Q: How can a binder grip a patch of loops where acidic side chains, which are costly to strip of water, lie among aromatic rings? The site is on a DUF6197 family protein from Methylobacterium, and the binder is an 83-residue miniprotein.

Target, possibly a single domain: MSDALEQLRASRSLLADPAAWTRETYARDRYGDPVHSAFDEAACWCAYGALERQGASGSSEASEYLRSAALVLFDSWPACVNDDRGHEAVLHMFDRAIELAESQS

Starting binder: DLAERLREIAEKYGLEVFERDDHERRPRQKGIKMNSEKSPKSLANALIAAAGYKSEETARKIAEEYPDLFELNEHGRLELKEQ

This is the structural model for those sequences.
């Protein structure tokens, strides 16, 4: 299993609970304050924040699959999908990104 | 302007501050409006996160040096004041 596929799947699992998802920043602590996505106190993440938590930078292969998924599904960017379309759309975006990564492995 | 001040602070304290749209690999084509009219709030959130990740002392120093922009909230984190 490629690093990209592992990172996408782990991010999808992290975000499955709506309480672990947020908008407008990479991550927040339990008080809602912005924190680094890898911080021990981080409690919720946006789409890119979840990937960063898994070790996938914005330039990573995983992030490229996510951008491809956002384009195909929503004609949009992952940050816009996250903030404007919401949690369900983010899950769909990750599911599509996983399909794309599976087709390349 | 506020965005410029935030970038100067990040540079002074050696903070790596990335806005989420910085990860998108292609600029939109000519004539298509970019998603990122940079929001000062989005940049402030990234700076707040980077400062706290570096150290609590960094966050405190920023609040002390820039009291017109930031304060420490009840949890000890930087918070952008209303502009």
């Amino acid at each position: 299993m490629s690093d990209a596929l592992e990172q996408l799947r782990a991010s999808r699992s992290l975000l499955a609970d709506p309480a672990a998802w947020t908008r407008e920043t990479y991550a927040r602590d339990r008080y809602g304050d912005p924190v680094h996505s890898a911080f021990d106190e981080a409690a919720c993440w946006c789409a890119y924040g979840a990937l960063e938590r898994q070790g996938a930078s914005g330039s990573s292969e995983a992030s490229e699959y996510l951008r491809s998924a956002a384009l195909v599904l929503f004609d949009s960017w992952p940050a816009c999908v996250n903030d404007d379309r919401g949690h369900e759309a983010v899950l769909h975006m990750f599911d599509r990104a996983i399909e794309l990564a599976e087709s390349q492995s | 302007d506020l965005a410029e001040r935030l970038r100067e602070i990040a540079e002074k304290y050696g903070l790596e501050v990335f806005e989420r749209d910085d990860h998108e690999r292609r600029p939109r084509q000519k004539g298509i409006k970019m998603n990122s009219e940079k929001s000062p709030k989005s940049l402030a959130n990234a700076l707040i996160a980077a400062a706290g990740y570096k150290s609590e002392e960094t966050a405190r120093k920023i609040a002390e040096e820039y009291p017109d922009l930031f304060e420490l909230n009840e949890h000890g984190r930087l918070e952008l004041k209303e502009q």

A: In general, buried charges need polar partners, and rings need close packing. All structures and outcomes here are computed predictions about the interface, not measurements. Every mutation is in the binder, and each variant is compared with the template, the best design so far.

Q: Asn45, in helix 3, rests on target Thr25 and Pro34. Is p.Asn45Ile predicted to bind better than the template, worse, or the same?

A: Much worse, with no reliable pose. Branched, nonpolar isoleucine may fit poorly where a small amide sat.

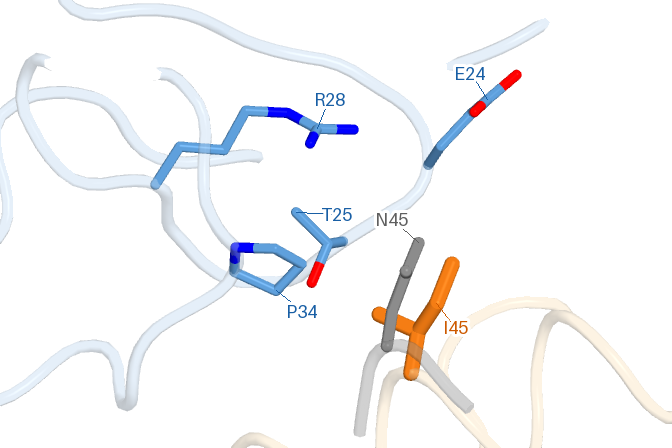
p.Asn45Ile near target Glu24, Thr25 and Pro34, with the old side chain gray, the new one orange and target residues blue. Here and below, any dashes link polar atoms that lie close in one sampled model; some don't hold up in repeat predictions, and the text doesn't count them.

Q: Val17 has no steady contact, and Arg28 lies against target Trp77. After p.Val17Tyr with p.Arg28Trp, does predicted binding go down?

A: Yes, sharply, and no convincing pose emerges. The added bulk may be hard to accommodate, but either mutation could be responsible.

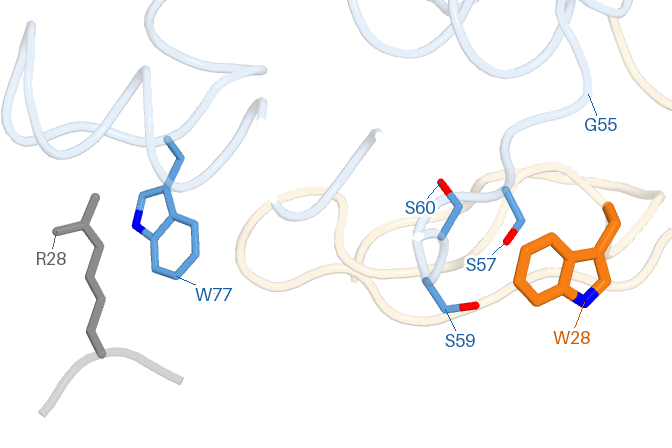
p.Arg28Trp overlaid on the template's pose, near target Ser57 and Trp77.

Q: Arg20 lies along target Glu24, Thr25 and Tyr26 and forms a salt bridge with Asp83. Asn45 touches Thr25 and Pro34. Does p.Arg20Leu with p.Asn45Asp reduce affinity?

A: Yes, predicted affinity falls steeply, and the binder's placement becomes uncertain. Removing a positive charge and adding a negative one plausibly suits this acidic surface badly.

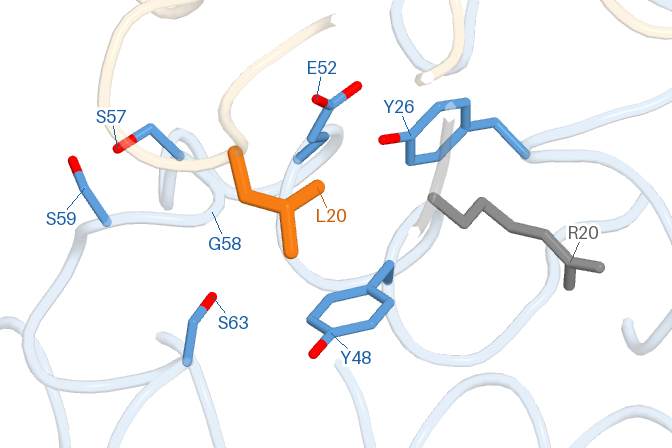
p.Arg20Leu overlaid on the template's pose, near target Tyr26 and Glu52.

Q: His75, in a loop, packs against target Tyr31 and hydrogen-bonds to Asp33. Before I order p.His75Asn, does it hurt binding?

A: Yes, predicted binding suffers badly, leaving no dependable pose. Asparagine can hydrogen-bond, but may miss the ring's packing against Tyr31.

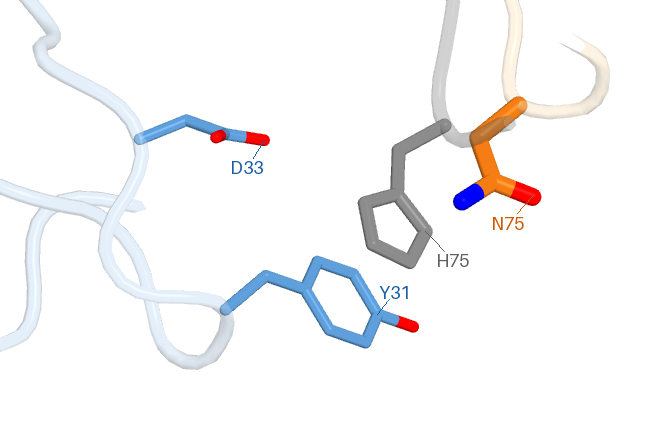
p.His75Asn overlaid on the template's pose, beside target Tyr31 and Asp33.

Q: Where does p.His75Tyr, replacing that same histidine, stand relative to the template?

A: Far behind in the prediction, again without a settled pose. A ring alone is not enough, which suggests that histidine's size and hydrogen-bonding geometry matter together.

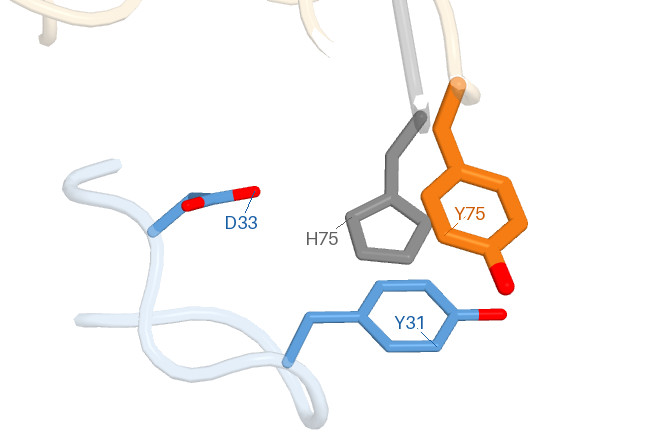
p.His75Tyr overlaid on the template's pose, beside target Tyr31 and Asp33.

Q: The binder's Glu24 leans on target Trp77. Does p.Glu24Lys leave the target bound more firmly?

A: No, about as firmly, by prediction. Lys24 finds no steady partner, but the pose shifts and binder Asp22 picks up target Tyr48 and Arg67, perhaps compensating.

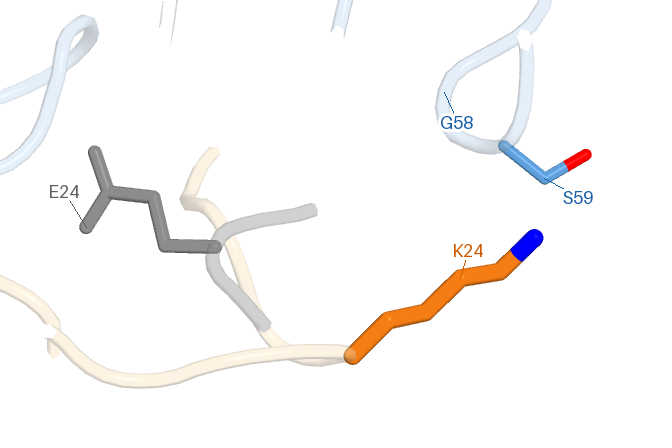
p.Glu24Lys near target Gly58 and Ser59, with the old binder overlaid on the new pose.

Q: Arg77, on the binder's second strand, forms salt bridges with target Asp29 and Glu41 and packs against Asp33 and Val35. Is p.Arg77Trp better, worse, or the same?

A: Much worse in the model, with no trustworthy pose. Neutral tryptophan probably leaves those carboxylates without a partner.

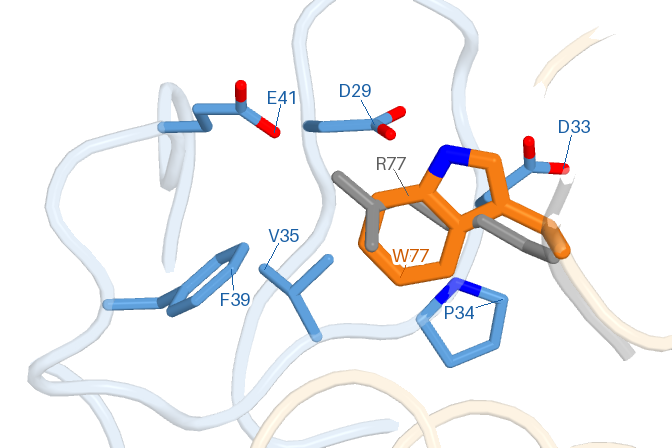
p.Arg77Trp overlaid on the template's pose, near target Asp29, Asp33 and Glu41.

Q: Binder Arg20 pairs with target Asp83, and binder Glu24 touches target Trp77. After p.Arg20Tyr with p.Glu24Ile, does binding go down?

A: No, predicted binding stays roughly level. Tyr20 keeps arginine's packing, adds target Cys46 and hydrogen-bonds to Asp83, which may substitute for the salt bridge. Ile24 makes no lasting contact.

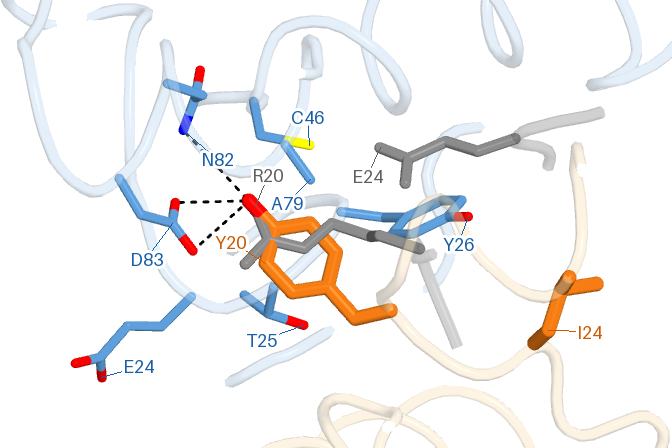
p.Arg20Tyr and p.Glu24Ile, with target Tyr26, Cys46 and Asp83.

Q: Glu19 only grazes target Tyr26, and Ser42 grazes target Glu24. Does p.Glu19Val with p.Ser42Arg reduce affinity?

A: No, predicted affinity increases, and this variant becomes the template. Val19 has no steady contact, while Arg42 packs against target Glu24 and forms a salt bridge with Asp83. The pose shifts, and binder Arg20 lets go of target Glu24, Thr25 and Asp83. Arginine's reach may help, as may shedding an acid, but the two mutations cannot be separated.

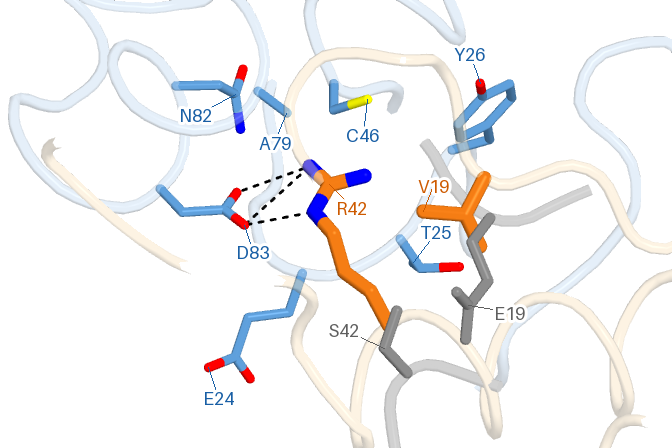
p.Ser42Arg and p.Glu19Val, with target Glu24, Tyr26 and Asp83.

Q: Asp21, in helix 2, has no steady contact. If I order p.Asp21Leu, should I expect binding to suffer?

A: No, it is predicted to be essentially neutral, so the template stays. Leu21 only brushes target Tyr26 and Trp77, probably burying too little to matter.

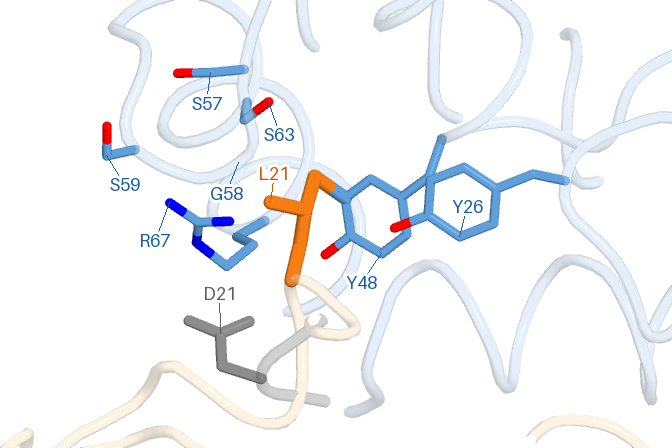
p.Asp21Leu near target Tyr26, Tyr48 and Arg67.

Q: Lys41 forms a salt bridge with target Glu24. Where does p.Lys41Tyr stand?

A: Far behind the template, with no credible pose predicted. Tyrosine cannot supply the positive charge that this glutamate seems to need.

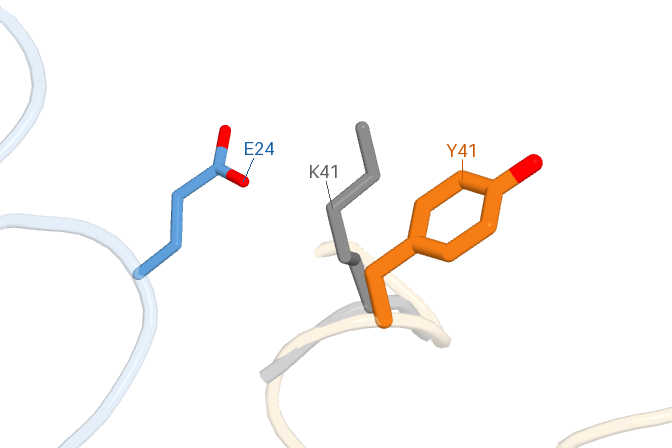
p.Lys41Tyr beside target Glu24.

Q: In this template, neither Arg28 nor Glu56 steadily touches the target. Does p.Arg28Trp with p.Glu56Pro give a firmer hold?

A: No, the predicted hold is far weaker. Neither new residue makes steady contact, and in the shifted pose binder Arg20 regains target Glu24 and Asp83, so contacts do not explain the drop. Proline might disturb helix 4, though Trp28 also appeared in an earlier poor variant.

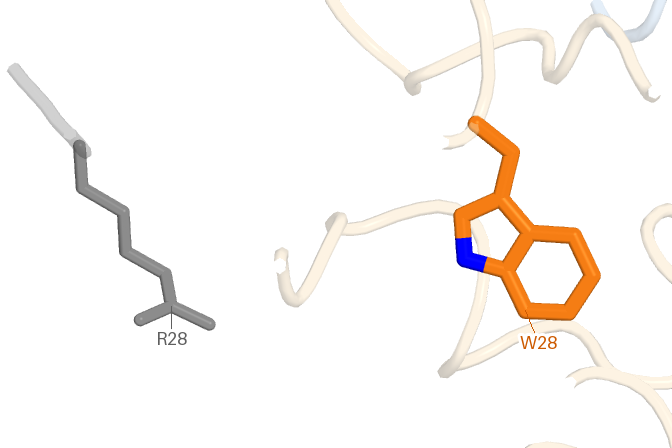
p.Arg28Trp, with the old binder overlaid on the new pose and no target residue close enough to draw.

Q: Val17 still lacks a partner, and Tyr53 packs against target His36 and Phe39. Is p.Val17Tyr with p.Tyr53Ala better, worse, or the same?

A: Better, as modelled, and both mutations enter the template. Ala53 keeps the Phe39 contact, Tyr17 has no steady one, and the pose shifts. A smaller residue at 53 might let the binder settle differently, but the contacts show no clear cause.

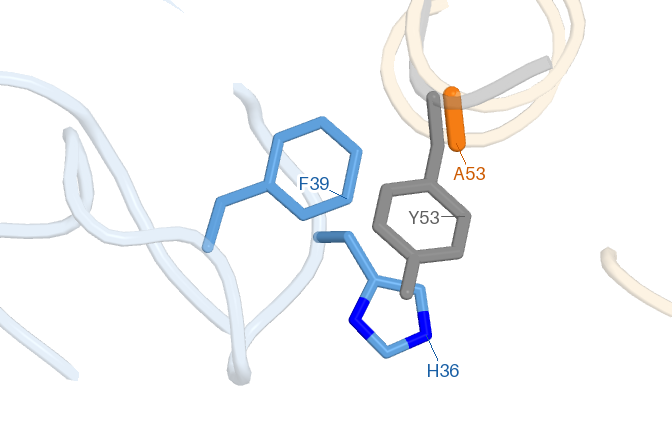
p.Tyr53Ala beside target His36 and Phe39.

Q: Asn73 hydrogen-bonds to target Asp33, while Arg77 pairs with Asp29 and lies against Asp33 and Val35. After p.Asn73Gly with p.Arg77Glu, does binding go down?

A: Yes, predicted binding drops steeply, with no reliable pose. Glycine removes a hydrogen-bonding side chain, and glutamate probably repels the target's acids. Either could suffice.

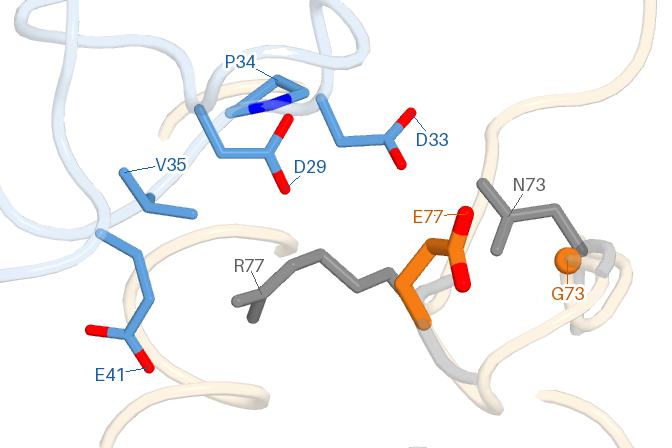
p.Arg77Glu and p.Asn73Gly overlaid on the template's pose, near target Asp29, Asp33 and Glu41.

Q: Arg25 skims target Gly58 and Ser59, and Arg42 contacts target Glu24 and Asp83. Does p.Arg25Phe with p.Arg42Tyr reduce affinity?

A: Yes, computed affinity decreases greatly. The pose shifts, Phe25 just reaches target Trp77, and Tyr42 still touches target Glu24 but has no salt bridge to Asp83. Losing that bridge may be the cause, although two positive charges go at once.

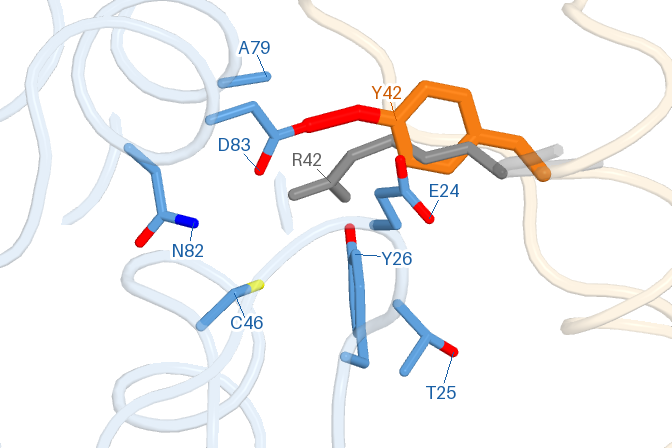
p.Arg42Tyr near target Glu24 and Asp83.

Q: Asp21 now hydrogen-bonds to target Tyr26. Before I order p.Asp21Leu on this template, does it hurt binding?

A: No, it is predicted to help, and it is kept. Leu21 packs against Tyr26, and the pose shifts. Binder His23 leaves target Tyr48, while binder Tyr17 meets His36 and hydrogen-bonds to Glu52 and the Ser37 backbone. The same mutation was neutral earlier, so its benefit probably depends on the mutations and pose changes since then.

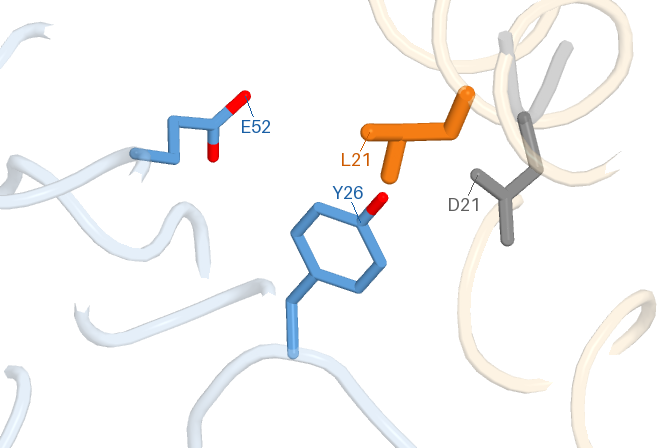
p.Asp21Leu near target Tyr26 and Glu52.

Q: Which design is best overall?

A: That one, carrying p.Val17Tyr, p.Glu19Val, p.Asp21Leu, p.Ser42Arg and p.Tyr53Ala. It is predicted to bind far better than the starting binder, with a confidently modelled interface.

Final binder: DLAERLREIAEKYGLEYFVRLDHERRPRQKGIKMNSEKSPKRLANALIAAAGAKSEETARKIAEEYPDLFELNEHGRLELKEQ

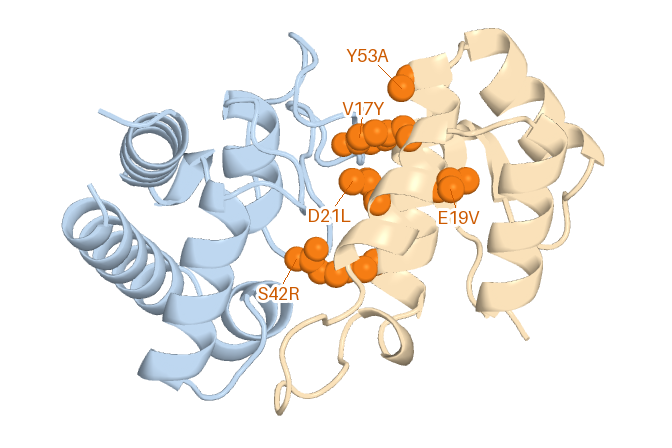
The whole final complex, with the target pale blue, the binder pale orange and side chains that differ from the start as orange spheres.

Q: So what does this target want from a binder?

A: The predictions favor positive side chains facing its acids: binder Lys41 at target Glu24, Arg42 at Asp83, and Arg77 at Asp29 and Glu41. Arg20 pairs with target Glu52 in the final pose, though an earlier pose tolerated tyrosine there.

They also favor compact polar residues along the target's loops: binder Asn45 at Thr25, Pro34 and the Glu24 backbone, Asn73 at Asp33, and His75 at Tyr31. Around these, binder Leu21 covers target Tyr26, Tyr17 reaches His36 and Glu52, and little Ala53 suffices against Phe39.

The predictions argue against aromatic replacements at binder positions 41, 75 and 77, and against isoleucine at 45. Acids at 45 or 77, tyrosine at 42, tryptophan at 28 and proline at 56 are also suspect, although each appeared only alongside another mutation.